User: The target is a bacterial DUF4258 domain-containing protein.

Target sequence: MHSHRFDRPIRITAHARNRMIERGIDEILLQDLIETGEVRHKDDRRLWIAKCYPQRNDNLVCAAAALESALVIKTLMHHFSWEKKP

Starting binder: DDLDEFDEEDLKEAQSFVVKEFRKADSSISKEKVKEFVKEFFRKLRKMESEEEADEIFEEMVEKAMKEFGFSREKAEEAADFIMLMYFYFFR

Predicted complex (target, then binder):
Amino acid sequence: MHSHRFDRPIRITAHARNRMIERGIDEILLQDLIETGEVRHKDDRRLWIAKCYPQRNDNLVCAAAALESALVIKTLMHHFSWEKKP
Amino acid sequence: DDLDEFDEEDLKEAQSFVVKEFRKADSSISKEKVKEFVKEFFRKLRKMESEEEADEIFEEMVEKAMKEFGFSREKAEEAADFIMLMYFYFFR
Repeated sequence: MHSHRFDRPIRITAHARNRMIERGIDEILLQDLIETGEVRHKDDRRLWIAKCYPQRNDNLVCAAAALESALVIKTLMHHFSWEKKP
Repeated sequence: DDLDEFDEEDLKEAQSFVVKEFRKADSSISKEKVKEFVKEFFRKLRKMESEEEADEIFEEMVEKAMKEFGFSREKAEEAADFIMLMYFYFFR
């Protein structure tokens, strides 16, 4: 997997893959989330990406990621909300 | 060891987000119990030696959330997901 948006390979941690399985998130959806989701940065390395998928009933889908030599997907969740903006 | 030295403002902010989320599920939940729960698991996450340990810590968090807060397993998993999301955003 590669991100055009972040110009680097995508690496998914074992934990993040397990969360994907449990939440019914495949690599096609994850790729779309990474390329088109709303990004909020903590700093130049750490970020959240979230997006609404109208076909799902458990929105938003959100990933926590780090910008390293790859974009490292640390974890995911469903039923995420932007309650308070960082 | 220095694992107790989370940035104080970031820790308070992360705890505040989790307190709000837990109290949406049950408004009788103690803010202080949530803050202690979050700090306990943030310490465990900081001490992990490999990415593979994250699942073990996650499952421990789920089980403890069920016991301490009376959450269903599904709600406890959502709570644990949120805490992991907060940890990686604020500290790693």

All structures and outcomes here come from computation, not measurement, and may not reflect real binding.

Predict the consequence of D10S with F90M. Binder Asp10 forms a salt bridge with target Lys42, and Phe90 makes a backbone hydrogen bond to target Arg46.

Model: Probably no change in engagement, so the baseline stays. Ser10 loses the bridge, which seems dispensable, while Met90 keeps the backbone bond.

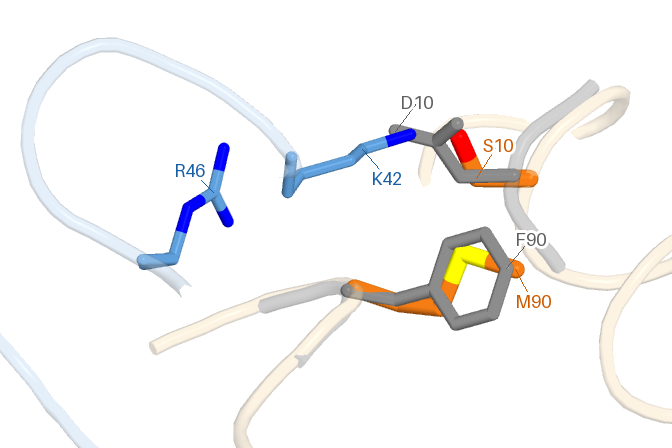
D10S and F90M near target Lys42 and Arg46, with old side chains gray, new ones orange and target residues blue. These views use one predicted model apiece and draw its polar contacts as dashes; the discussion ignores those that don't recur across predictions.

User: Is the E21A, F88E variant a weaker or stronger partner? Binder Glu21 has no steady contact, while Phe88, in helix 4, rests against target Lys74 and Thr75.

Model: Weaker, the model suggests. Ala21 makes no steady contact either. Glu88 pairs with Lys74 but leaves Thr75, so a salt bridge may not replace the ring's broad surface.

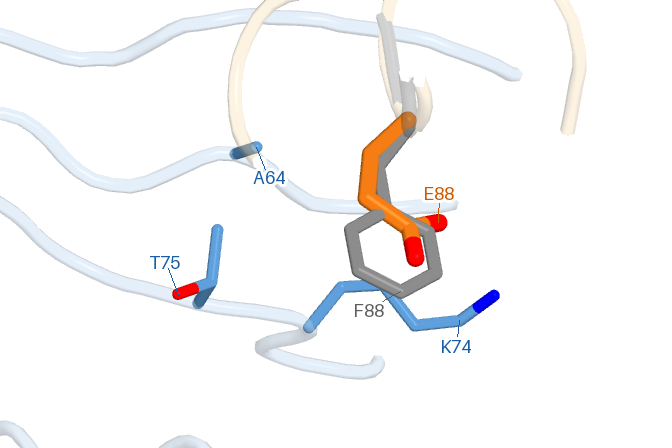
F88E beside target Ala64, Lys74 and Thr75.

User: Would you expect E77I with R92W to help? Binder Glu77 pairs with target Arg23 near the like-charged Glu22, and terminal Arg92 makes a backbone bond to target Arg45.

Model: No, it is predicted to hinder engagement greatly. Ile77 only grazes Arg23, and Trp92 lies against target Arg46, Ala66 and Lys74. Binder Leu85 and Tyr89 lose hydrogen bonds, perhaps because helix 4 shifts.

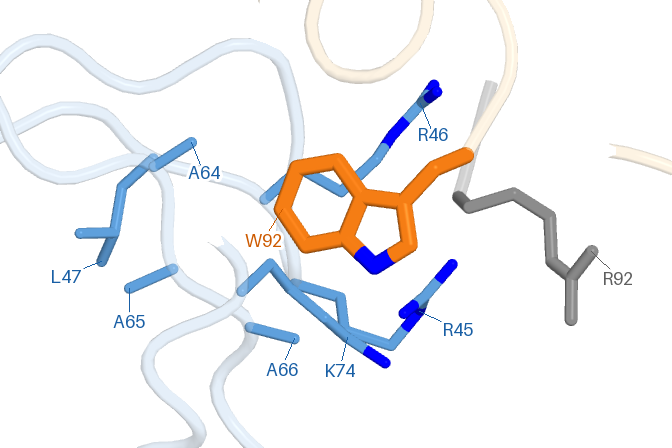
R92W among target Arg45, Arg46, Ala66 and Lys74.

User: What should F82Y with Y89F do? Binder Phe82 touches target Met77. Tyr89 hydrogen-bonds to the backbone of target His41 and Lys42, also touching Leu47, Trp48 and Pro86.

Model: Stronger engagement is predicted, and this becomes the baseline. Tyr82 adds target Phe80. Phe89 gives up the hydrogen bonds and Pro86 but reaches target Arg40. Better ring packing could explain the gain, though neither mutation can be credited alone.

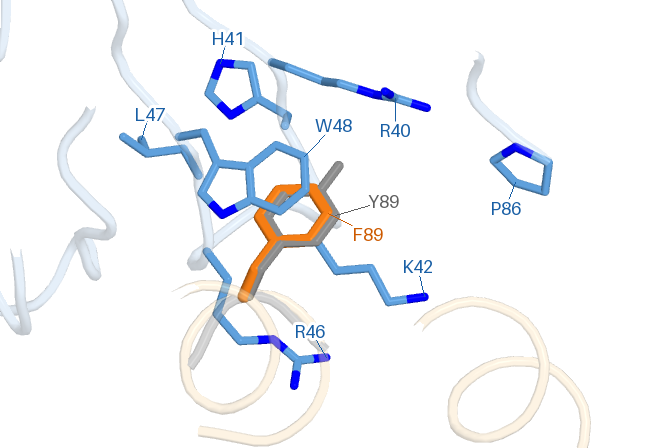
Y89F among target Arg40, His41, Lys42, Leu47 and Trp48.

User: Do K24R, F88Q and F91W make a weaker or stronger partner? Binder Lys24 pairs with target Glu83, Phe88 covers target Lys74 and Thr75, and Phe91 brushes target Arg46.

Model: Far weaker, by prediction. The model cannot place this binder reliably, so no new contacts can be read. Losing the Phe88 ring may contribute.

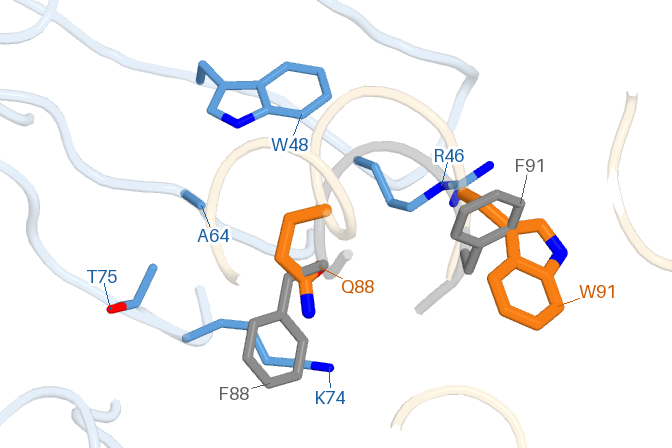
F88Q and F91W near target Arg46, Lys74 and Thr75.

User: Would K20N with D81S help? Binder Lys20 pairs with target Glu83, while Asp81 bridges to target Arg19 and Arg23 and touches Met77.

Model: No, engagement should fall sharply. Asn20 hardly reaches Glu83. Ser81 keeps Met77 and hydrogen-bonds to Arg23, but lacks the charge that likely anchors the arginines. Binder Glu51 and Glu77 also lose salt bridges.

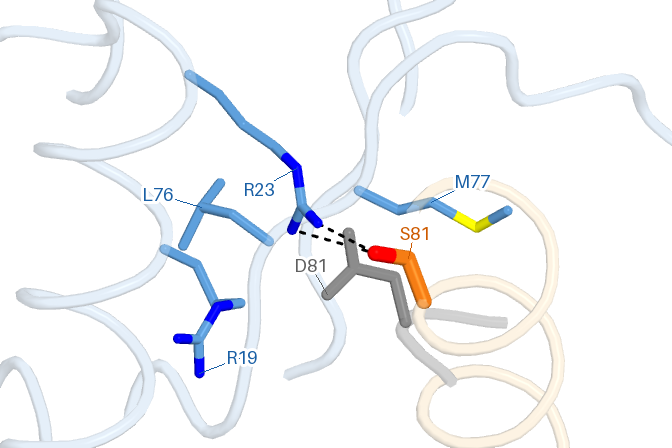
D81S beside target Arg19, Arg23 and Met77.

User: Predict the effect of F17M, E21R and E77S. In helix 1, binder Phe17 touches target Glu83 and Lys84, and Glu21 now sits near that same glutamate. Binder Glu77 pairs with target Arg23.

Model: Probably stronger engagement, making this the new baseline. Met17 touches target Trp48 and Glu83, Arg21 bonds to the backbone of target His79, and Ser77 hydrogen-bonds to target Arg19 and Arg23. Relieving charge repulsion near Glu83 plausibly helps, though the mutations' shares are unknown.

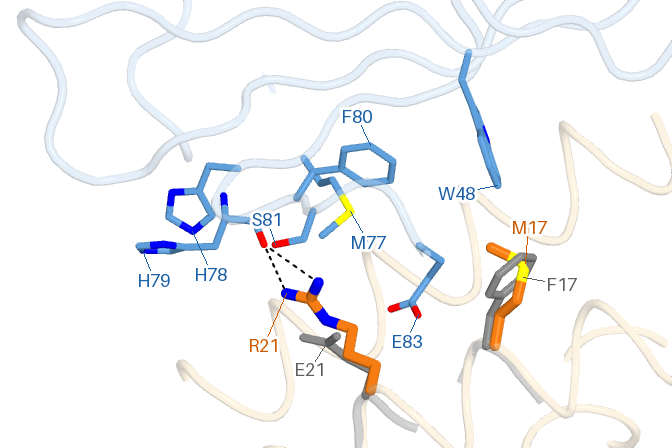
F17M and E21R near target Trp48, His79 and Glu83.

User: Is the E74W, F88R, F89D variant weaker or stronger? Binder Glu74 bonds to target Arg23 and His78. Phe88 covers target Lys74 and Thr75, and Phe89 meets target His41, Lys42, Leu47 and Trp48.

Model: Much weaker, it appears, with no dependable complex predicted. Putting charges in place of both rings probably removes important nonpolar packing, and Trp74 cannot form a salt bridge.

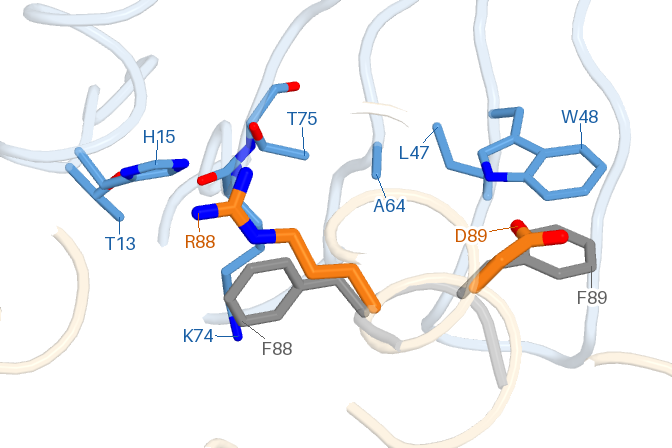
F88R and F89D laid onto the earlier design's pose, near target Leu47, Trp48, Lys74 and Thr75.

User: Would you expect A54V with F88T to help? Binder Ala54, in helix 3, touches target His15, and Phe88 lies against target Lys74 and Thr75.

Model: No, it should hinder engagement. Val54 still meets His15, but Thr88 keeps only Lys74, and binder Glu51 loses target Arg11 and Thr13. Valine's bulk may displace helix 3, or threonine may cover too little.

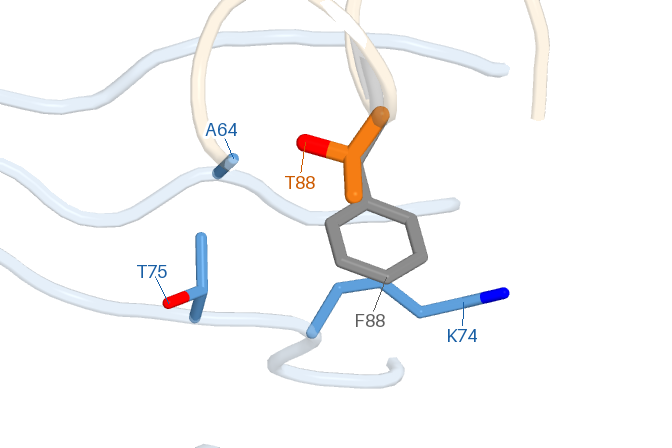
F88T beside target Ala64, Lys74 and Thr75.

User: What follows from S77W with F88D? Binder Ser77 hydrogen-bonds to target Arg19 and Arg23, and Phe88 covers target Lys74 and Thr75.

Model: Far weaker predicted engagement, with no trustworthy placement. Tryptophan may crowd the arginines, while aspartate offers little of the ring's surface.

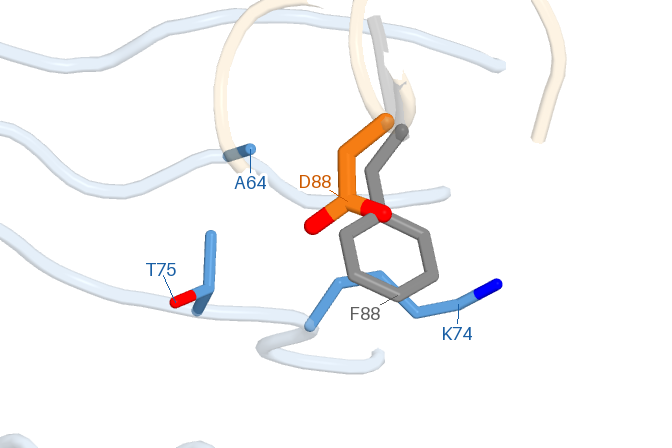
F88D laid onto the earlier design's pose, beside target Ala64, Lys74 and Thr75.

User: Do E78D and D81E make a weaker or stronger partner? Binder Glu78 touches target His78 and His79, and Asp81 pairs with target Arg19 and Arg23.

Model: Neither, the model suggests, so the baseline stays. Glu81 keeps its bridges and Asp78 bonds to Arg23 and His78, while binder Ser77 loses its hydrogen bonds. Retaining negative charge seems to matter more than chain length.

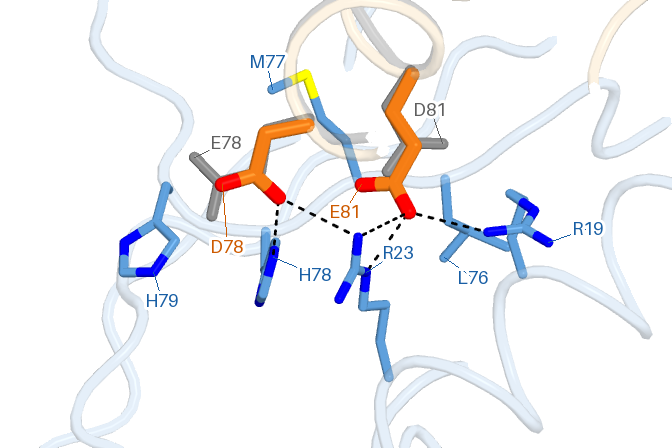
E78D and D81E near target Arg19, Arg23, His78 and His79.

User: Should D55N with E78L help? Binder Asp55 hydrogen-bonds to target His15 and Asn18, and Glu78 rests against target His78 and His79.

Model: No, predicted engagement is about the same. Asn55 only skims its partners, and Leu78 keeps just His79. The lost contacts may contribute little.

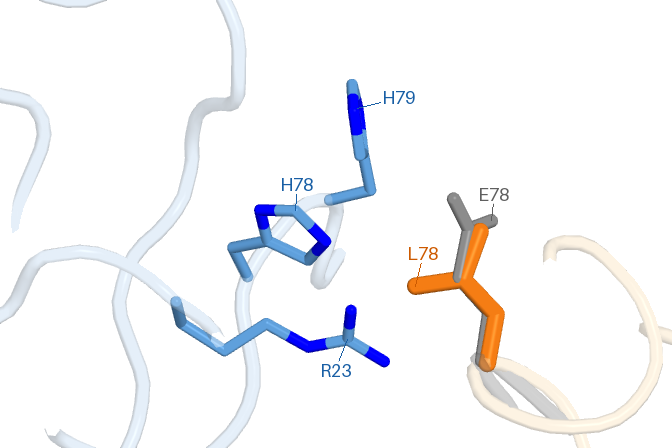
E78L near target Arg23, His78 and His79.

User: Predict the consequence of E51T with F88Q. Binder Glu51 pairs with target Arg11 and touches Thr13, while Phe88 covers target Lys74 and Thr75.

Model: Probably weaker engagement. Thr51 has no steady partner, and Gln88, like glutamate and threonine there, misses Thr75. Either loss could be responsible.

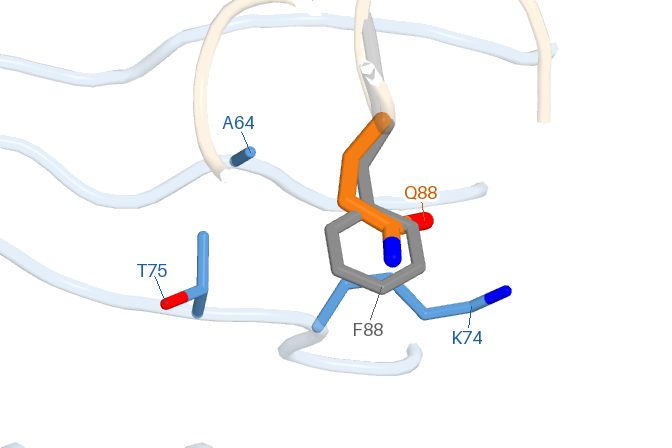
F88Q beside target Ala64, Lys74 and Thr75.

User: Is the S77M, D81W variant weaker or stronger? Binder Ser77 and Asp81 both bond to target Arg19 and Arg23, and Asp81 also touches target Met77.

Model: Much weaker in the prediction, which finds no reliable arrangement. Bulky, uncharged side chains probably leave the arginines crowded and short of partners.

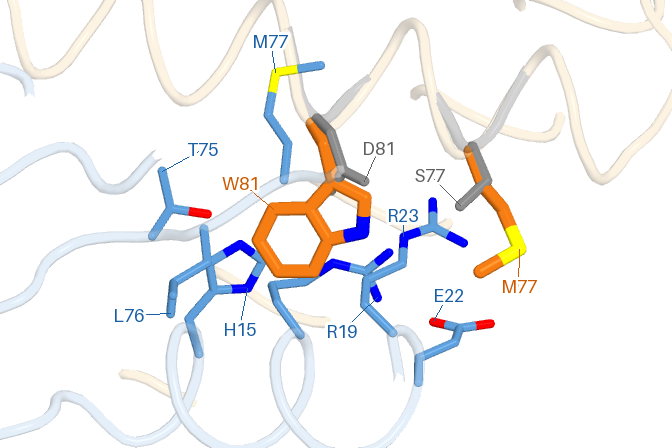
S77M and D81W laid onto the earlier design's pose, near target Arg19, Arg23 and Met77.

User: Would E13N with L85S help? Binder Glu13 pairs with target Lys85. Binder Leu85 nestles among target Trp48, Cys62, Ala63, Ala64, Thr75, Met77 and Phe80, with a backbone bond to Trp48.

Model: No, it is expected to hinder engagement. Asn13 loses the bridge, and Ser85 retains only target Met77. Serine likely leaves this hydrophobic pocket underfilled.

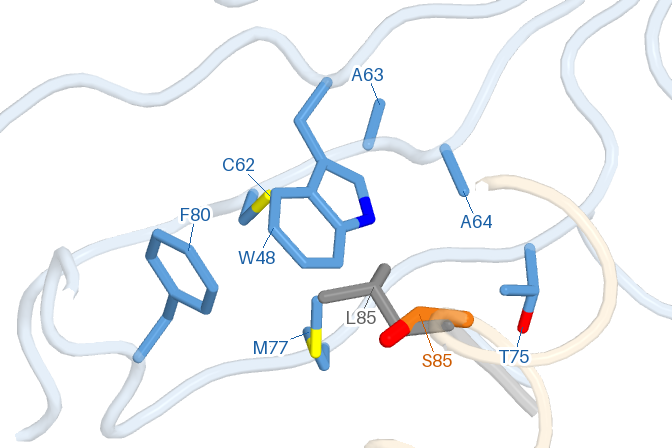
L85S among target Trp48, Cys62, Ala64, Met77 and Phe80.

User: What should D55S, F58Y and F89S do? Binder Asp55 bonds to target His15 and Asn18, Phe58 touches target His15 and Arg19, and Phe89 meets target His41, Lys42, Leu47 and Trp48.

Model: Weaker engagement is predicted. Ser55 keeps the hydrogen bonds, and Tyr58 adds one to Arg19. Ser89 bonds to target Arg46 and Trp48 but abandons His41, Lys42 and Leu47, suggesting that polar contacts cannot make up for the ring.

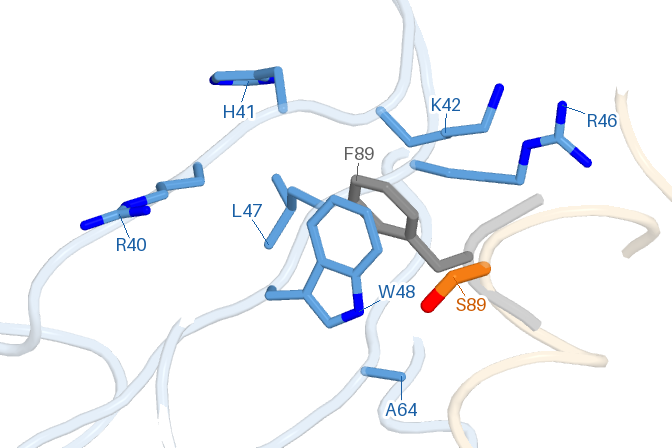
F89S near target His41, Lys42, Arg46, Leu47 and Trp48.

User: Which design comes out best overall?

Model: The one carrying F17M, E21R, E77S, F82Y and Y89F. It is predicted to engage far better than the start, with a confidently modelled interface.

Final binder: DDLDEFDEEDLKEAQSMVVKRFRKADSSISKEKVKEFVKEFFRKLRKMESEEEADEIFEEMVEKAMKEFGFSREKASEAADYIMLMYFFFFR

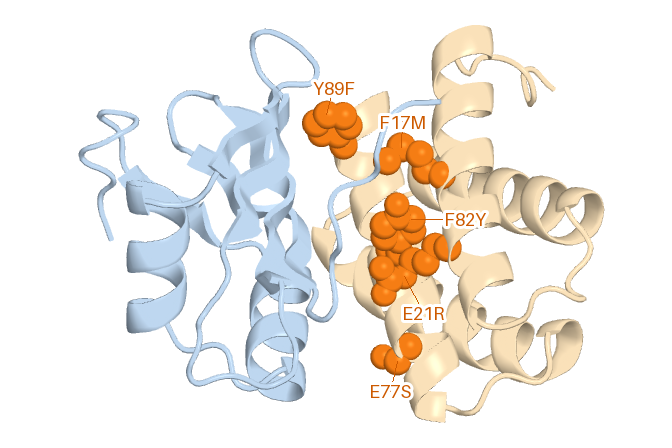
The final complex, with the target pale blue, the binder pale orange and side chains that differ from the start as orange spheres.

User: What does this target want from a binder?

Model: The predictions favor an interface carried by binder helix 4, though every design combines mutations, so individual roles are inferred. Its nonpolar side wants leucine at 85 in the pocket by target Trp48, phenylalanine at 88 over target Lys74 and Thr75, phenylalanine at 89 by target Leu47 and Trp48, and an aromatic ring at 82 against target Met77.

Target Arg19 and Arg23 favor an acid at binder position 81 and a small hydrogen-bonding residue at 77. In helix 1, Met17 and Arg21 suit the region around target His79 and Glu83. In helix 3, Glu51 opposite target Arg11 seems worth keeping, while binder positions 10, 55, 78 and 90 appear more tolerant.

The predictions argue against small or charged replacements for the binder's Leu85, Phe88 and Phe89, bulky nonpolar residues at 77, and losing the negative charge at 81.